# Minibinder variants against a Corynebacterium zinc ABC transporter subunit

The target was the zinc ABC transport system ATP-binding protein from Corynebacterium.

Target sequence: MLAARDVHVAFGDRAILKGIDLDVPRHELTGIVGPNGCGKTTLLRTFYGSQTPDSGTVKVDGKDISQWTRKELAQKLAVVVQETVSEIPVTVAELVLLGRLPHQRFSSTPSEEDQEIVEGVLRHVGLVEKASHNFAQLSGGERQRTLIARAMAQDAEFMVLDEPTNHLDIRFQHEVLALVAHNDTGGLVVLHDLNLAARYCDRIVVMNAGKVVADGTPHEVLIPEIIEPVYDISMGRFEDDEGVHLTFKLPE

Starting binder sequence: LSEEELALQDYAEMVVHYLAKILKRKGYTDQQIVDKFTPYIEEFYGEYGPLDREAIREVVEAAQ

A model of the two together, with the target as the first chain:
């Protein structure tokens, strides 16, 4: 389980996280949603050690994150962030193989097992025929699937994703989240689209102004009483066999 | 201890070492790797905490 308890983060005098409590269980996809600037990315960064809290605790399986080496942490957490590696001239296979480094001695040659794992995850994300292609020449959707494949190759207990659907067209947005949701790990994903969160997340955490304002199932959380004041928006809602569906318009 | 082992202090440095080896095989010089790709390495591996720029240069130079 990933857990945050009373987590505070400030940059200078500007408080960003104002006492966050959050649990991320194994085998569930937890979505973090909220307005821009509410602290979603900062919270995510506390879970993989990029941001140290000013106070409070972040734990992985009951052990404070500061007590893990980064290699050990990479065996527990796979991280998918908004990529900027698109200009590095490496192949898809070379990039996905980075996911195996947490399991290797430094300076080791990739094993036959590592190469089989890379081929397997590339097949799973539908990129085996692109394995020798330059990553930078892929479409945005193919690049995102490559980064997810790298995270899957880590074989970690948790996957933590920062806006993995950003700048993708609608088909690729659904493909990316379906891959993450069908992965049998614990997941924590920052999303801006509430309908994608409703469809793919088992739980949704709504943040506003550095605080958690709701935490529950999509059915429990995606209601006008919670969402309308947080986003300053008018919300319609209906349910069918596929779950909760939302519409939005400016308030009158 | 080998020069490679002395450069190995962190998972982020393992990643830099791996990428540097690949890029050197593709014909990039140490200086090109550090100057051209350091910003992308730092942004990408901010997920593993801040990187020491001098450590990055040492890891790139040591990569074979």
């Amino acid at each position: 389980m990933l857990a945050a308890r009373d987590v505070h983060v400030a940059f200078g005098d500007r408080a960003i996280l104002k006492g966050i409590d959050l649990d991320v269980p194994r085998h569930e996809l937890t979505g973090i949603v909220g307005p821009n600037g509410c602290g979603k990315t900062t919270l995510l960064r506390t879970f993989y050690g990029s941001q140290t809290p000013d106070s409070g605790t972040v734990k992985v399986d009951g052990k404070d994150i500061s007590q893990w080496t980064r290699k050990e942490l990479a065996q527990k957490l796979a991280v998918v962030v908004q990529e900027t590696v698109s200009e590095i001239p490496v192949t898809v296979a070379e990039l996905v193989l980075l996911g195996r480094l947490p399991h290797q001695r430094f300076s080791s040659t990739p094993s036959e097992e590592d190469q089989e794992i890379v081929e397997g995850v590339l097949r799973h994300v539908g990129l085996v025929e692109k394995a020798s292609h330059n990553f930078a020449q892929l479409s945005g959707g193919e690049r995102q699937r490559t980064l997810i494949a790298r995270a899957m190759a880590q074989d970690a207990e948790f996957m933590v994703l920062d806006e993995p659907t950003n700048h993708l067209d609608i088909r690729f947005q659904h493909e990316v989240l379906a891959l993450v949701a069908h992965n049998d790990t614990g997941g924590l994903v920052v999303l801006h689209d509430l309908n994608l969160a409703a469809r793919y997340c088992d739980r949704i955490v709504v943040m506003n102004a550095g605080k958690v304002v709701a935490d529950g199932t999509p059915h429990e959380v995606l209601i006008p009483e919670i969402i309308e004041p947080v986003y300053d928006i008018s919300m319609g809602r209906f349910e069918d066999d596929e779950g909760v569906h939302l519409t939005f318009k400016l308030p009158e | 201890l080998s020069e490679e082992e002395l450069a190995l202090q962190d998972y982020a440095e393992m990643v830099v070492h791996y990428l540097a080896k690949i890029l050197k095989r593709k014909g990039y010089t140490d200086q090109q790797i550090v100057d051209k790709f350091t910003p992308y390495i730092e942004e990408f591996y901010g997920e593993y905490g801040p990187l020491d720029r001098e450590a990055i240069r040492e890891v790139v130079e040591a990569a074979q």

All structures and effects on binding described here were predicted by a model, not measured at the bench.

## Contacts along both binder helices

Design 1. Computed D10E/F44M against the starting binder; the prediction was positive for binding. In the binder's second helix, Phe44 had rested against target Arg150, whereas the flexible Met44 lay against target Glu83. Binder Tyr40 also gained a hydrogen bond to that glutamate. Position 10, in the first helix, made no lasting contact as Asp or Glu, so F44M seemed the likelier cause, though the edits were not separated. This design became the template, the best so far and the base for further edits.

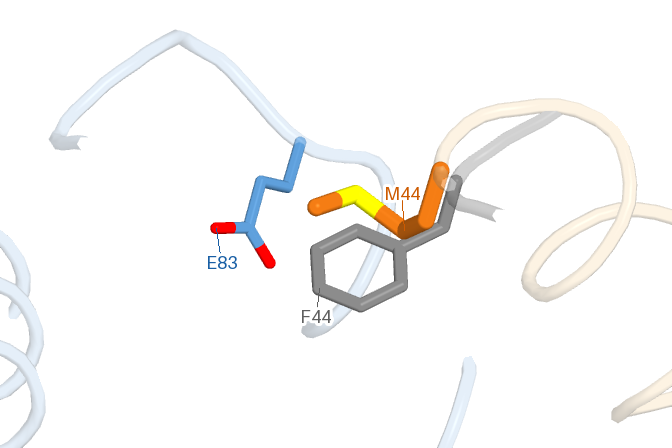
F44M beside target Glu83, with the old binder laid onto the new pose, the old side chain gray, the new one orange and the target blue. Each close-up shows one of several predicted models, with close polar atoms joined by dashes; the discussion ignores those that don't recur across predictions.

Design 2. After Y11V/E13P, the binder showed a predicted loss in affinity relative to the template. In the first helix, Tyr11 had spanned target Arg70 and Lys71, but the shorter Val11 reached only Lys71. Pro13 lost the faint contact of Glu13 with target Phe106, and the pose shifted. Proline lacks the backbone NH that a helix uses for hydrogen bonding, so helix strain, the missing ring or both could have been responsible. Neither edit was kept.

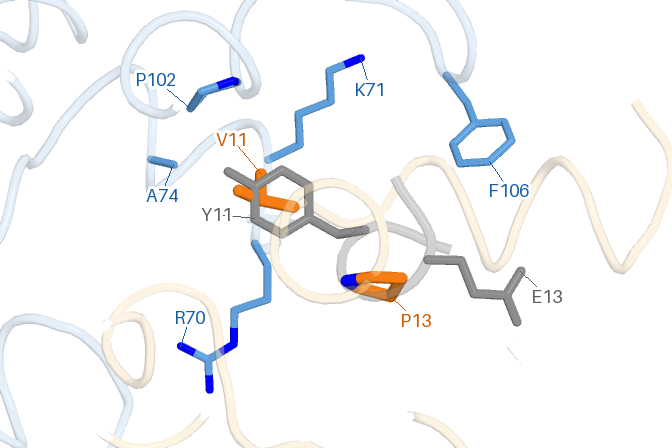
Y11V/E13P with target Arg70, Lys71, Ala74, Pro102 and Phe106.

Design 3. With F37L, the modelled binder appeared to bind the target more tightly. Leu37, in the second helix, sat against target Ile88 just as Phe37 had. Nearby, binder Leu23 now reached Ile88 too, although binder Tyr40 lost a hydrogen bond to target Arg150. The smaller hydrophobic side chain may have let both helices settle around this target loop. F37L joined the template.

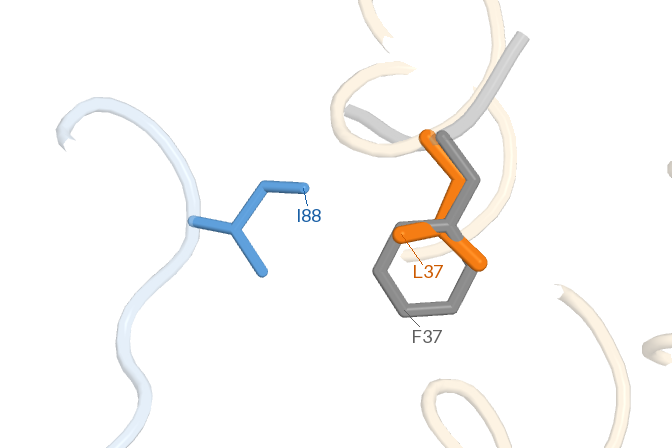
F37L beside target Ile88.

Design 4. After E4D/L37F, the binder was predicted to hold the target far more loosely than the template did. The restored Phe37 still met target Ile88, and binder residue 4 only grazed target Ser66 as either Glu or Asp. The direction agreed with a preference for leucine at 37, but the contacts did not explain so large a drop, and E4D may have contributed. The template stayed as it was.

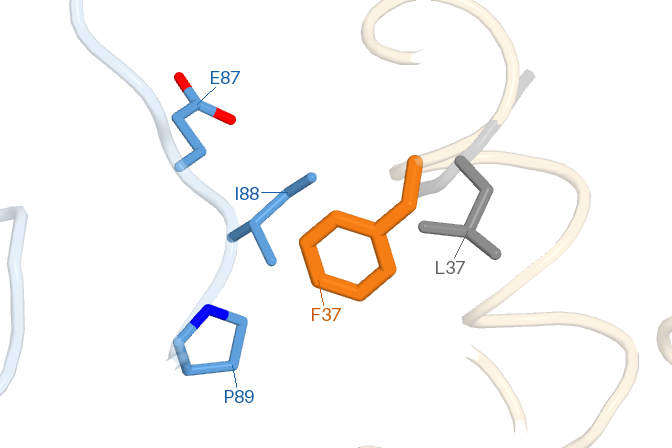
L37F with target Glu87, Ile88 and Pro89.

## Around target Arg70 and the end of the second helix

Design 5. Computed L8Y against the template; predicted binding was essentially flat. Both leucine and tyrosine at this first-helix position leaned on target Arg70. The added ring and hydroxyl found no new partner, and Leu8 was retained.

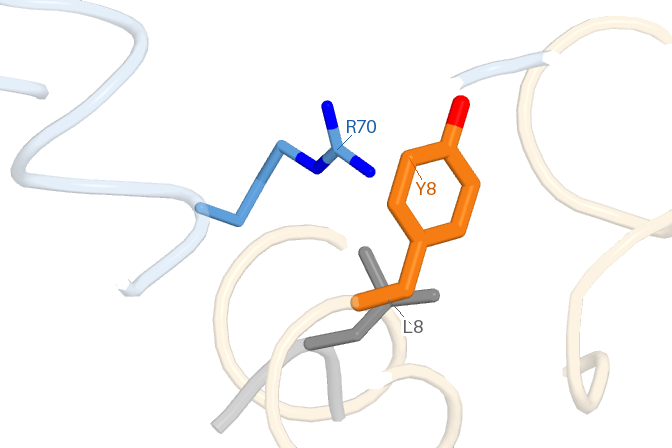
L8Y beside target Arg70.

Design 6. After E47D/Y48R, the binder showed rough parity with the template in computed affinity. Binder Glu47 had hydrogen-bonded to target Ser50, which the shorter Asp47 only brushed. Binder Tyr48 had contacted target Gly49 and Arg70, with a hydrogen bond to the Gly49 backbone. Arg48 stayed against Gly49 without that bond and brought a like charge close to Arg70. These changes cost little, perhaps because water readily replaces exposed hydrogen bonds and screens charge. The edits were set aside.

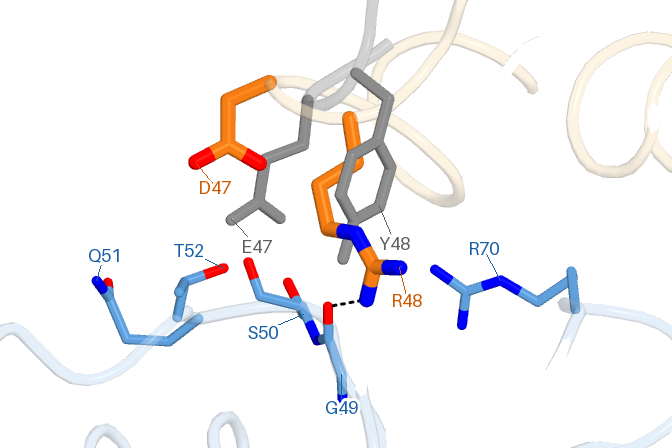
E47D/Y48R with target Gly49, Ser50, Gln51, Thr52 and Arg70.

Design 7. With E43Y/Y48N, the binder appeared to bind less tightly in the prediction. Binder Glu43 had lain along target Glu83 and Thr84, hydrogen-bonding to the threonine's backbone and side chain. Tyr43 still touched Glu83 but bonded to the backbone of target Gln82 instead, and binder Tyr40 lost its hold on Glu83. Binder Asn48 had no stable partner. This pair alone could not show which edit was costly, and both were dropped.

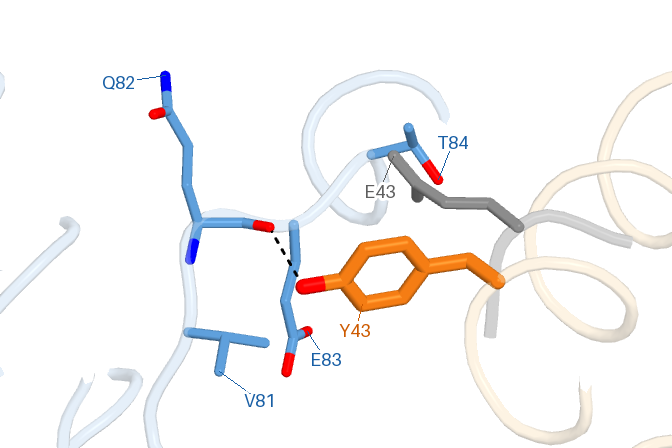
E43Y with target Val81, Gln82, Glu83 and Thr84.

## The target surface from Gln82 to Leu101

Design 8. After L23V, the modelled binder held on about as tightly as the template did. Leu23, in the first helix, had touched target Ile88 and Pro89, while the shorter valine kept only Pro89. Binder Met14 gained contact with target Leu101, and binder Lys26 a hydrogen bond to the Pro89 backbone, possibly offsetting the loss. Leu23 stayed.

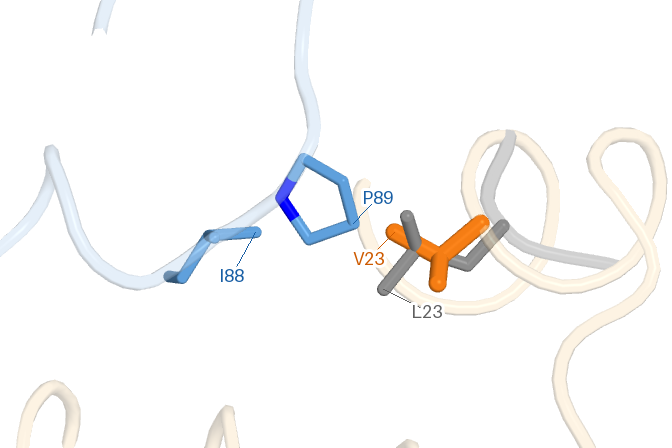
L23V with target Ile88 and Pro89.

Design 9. Computed Y18K/I22R against the template; the prediction was strongly negative for binding. Binder Tyr18 had covered target Leu97, Leu98 and Leu101 while hydrogen-bonding to the backbone of target Glu94, against which binder Ile22 also rested. The edited binder could not be placed reliably, so its contacts were unknown. Putting a charge where an aromatic ring had covered leucines was a plausible cause, but the effect of Arg22 could not be separated. Neither edit was carried forward.

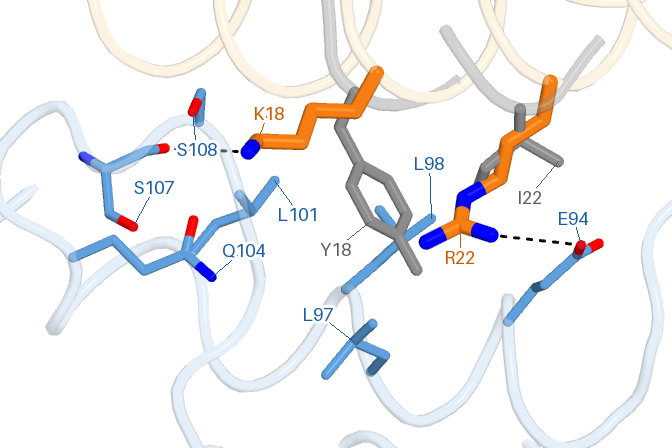
Y18K/I22R with target residues including Glu94, Leu97, Leu98 and Leu101.

Design 10. After E43Y alone, the binder showed a loss in predicted affinity relative to the template. Tyr43 again traded the hydrogen bonds with target Thr84 for bonding to the target Gln82 backbone, and binder Tyr40 lost its hydrogen bond to target Glu83. This edit was therefore enough to account for the result of design 7. The rigid ring probably suited this polar loop less well than a slim, flexible side chain, and it was not kept.

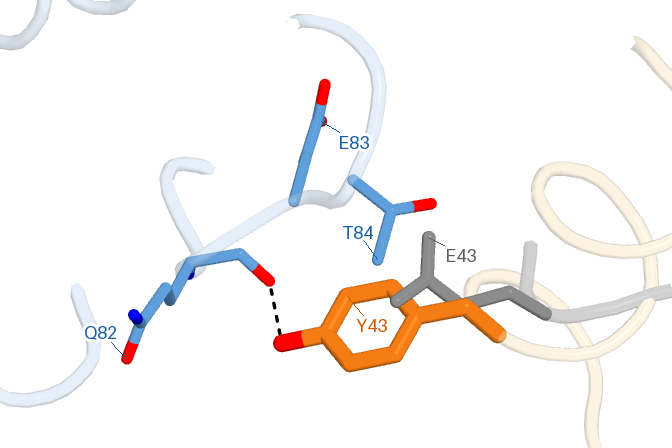
E43Y with target Gln82, Glu83 and Thr84.

Design 11. With E4D/I22K, the modelled binder appeared to bind far less tightly. Lys22 kept the contact that Ile22 had made with target Glu94 and added a salt bridge. However, the pose shifted: binder Tyr18 lost its hydrogen bond to the Glu94 backbone, binder Leu23 left target Ile88, and binder Asp4 had no steady contact. The new charge pair may have come at the expense of the surrounding fit. E4D had also been part of the large loss in design 4, so it could not be cleared. Both edits were discarded.

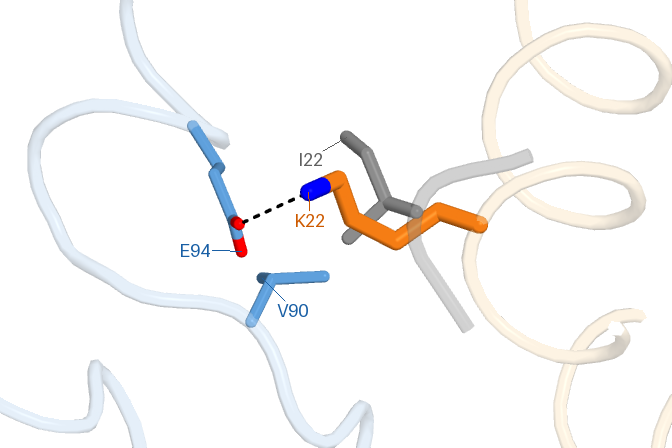
I22K with target Val90 and Glu94.

Design 12. After K26L/Y28I, the binder was expected to hold on far more loosely than the template. Replacing Lys26, at the end of the first helix, removed a salt bridge to target Glu94. In the binder's connecting loop, Tyr28 had lain against target Pro89, which Leu26 and Ile28 only skimmed. Aromatic rings pair well with proline, so losing either the ring or the charge could have mattered. The template was unchanged.

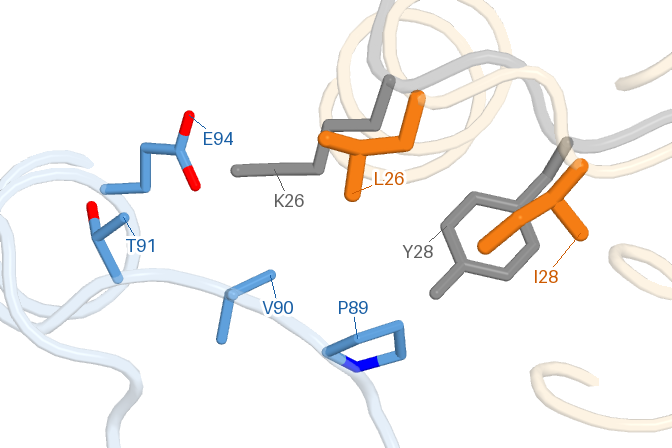
K26L/Y28I with target Pro89, Val90, Thr91 and Glu94.

## Binder positions 13 and 43 to 48

Design 13. Computed Y48Q against the template; predicted binding was about level. Binder Gln48 kept none of the tyrosine's contacts with target Gly49 and Arg70, including the backbone hydrogen bond. Together with design 6, this suggested that those contacts contributed little. The template kept its tyrosine.

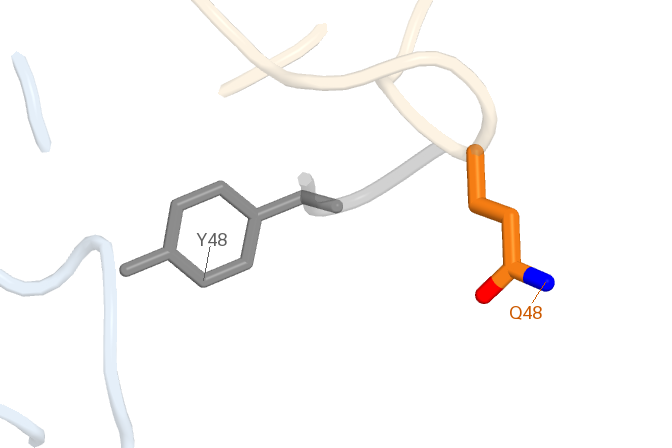
Y48Q, with the old binder laid onto the new pose and no target residue near enough to draw.

Design 14. After E13R/E43Q, the binder showed a predicted gain in affinity over the template. Arg13 settled against target Phe106, which Glu13 had hardly reached; arginine's long chain and flat, positive tip suit an aromatic ring. Gln43 preserved the hydrogen bonds to target Thr84 and also bonded to the target Gln82 backbone, while removing a negative charge beside target Glu83. Either edit could have produced the gain, and both entered the template.

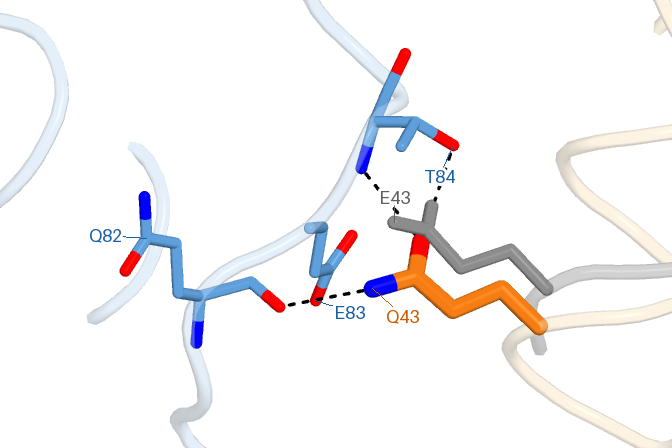
E43Q with target Gln82, Glu83 and Thr84.

Design 15. With E47V, the binder appeared to bind more tightly in the model. Glu47 had rested on target Ser50, whereas Val47 nestled against the target's Tyr48 and Val79. The backbone of binder Gly46 gained a hydrogen bond to target Arg70, and binder Leu19 met target Leu98. Valine probably benefited from a hydrophobic patch that suited neither Glu47 nor the Asp47 of design 6. The edit was kept.

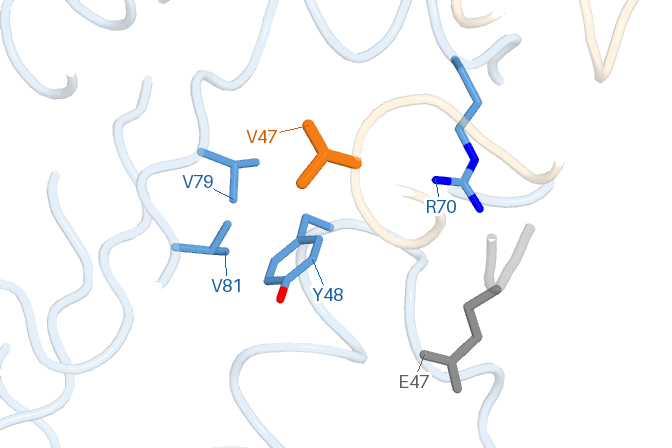
E47V with target Tyr48, Arg70, Val79 and Val81, the old binder laid onto the new pose.

## The whole interface

Design 15 was the best overall. It carried D10E/E13R/F37L/E43Q/F44M/E47V, was predicted to bind far better than the starting binder, and had a confidently modelled interface.

Final binder sequence: LSEEELALQEYARMVVHYLAKILKRKGYTDQQIVDKLTPYIEQMYGVYGPLDREAIREVVEAAQ

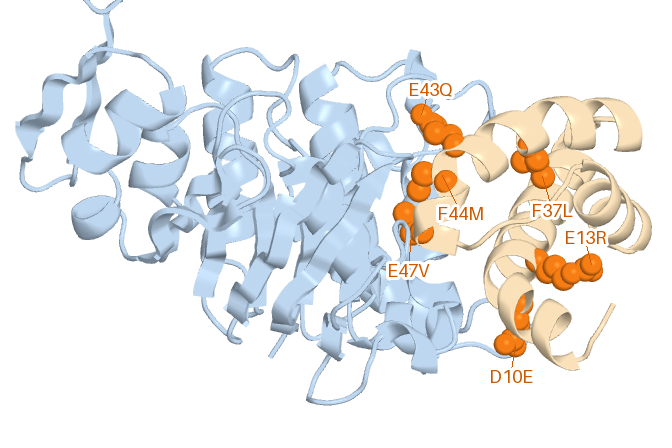
The final complex, with the target pale blue, the binder pale orange and the side chains that differ from the start as orange spheres.

On the binder's first helix and loop, the predictions favored aromatic Tyr18 over target Leu97, Leu98 and Leu101, with hydrophobic Ile22 beside target Glu94 and positive Lys26 supplying the salt bridge. They also favored rings at binder position 11, against target Arg70 and Lys71, and at 28, against target Pro89. Binder Arg13 joined Met14 and His17 around target Phe106. The evidence for these preferences came from paired edits, so each was less certain individually.

On the second helix, single edits supported modestly sized aliphatic side chains: Leu37 against target Ile88, and Val47 against target Tyr48 and Val79. Position 43 fared best with a flexible polar side chain near target Glu83 and Thr84, and Met44 belonged to a favorable pair. Binder positions 8, 23 and 48 tolerated some change.

The predictions argued against bulky rings at binder positions 37 and 43 and, less directly, against proline at 13, positive charges at 18 and 22, and aliphatic replacements at 26 and 28. A new salt bridge or hydrogen bond was not enough to improve predicted binding when the contacts around it were lost.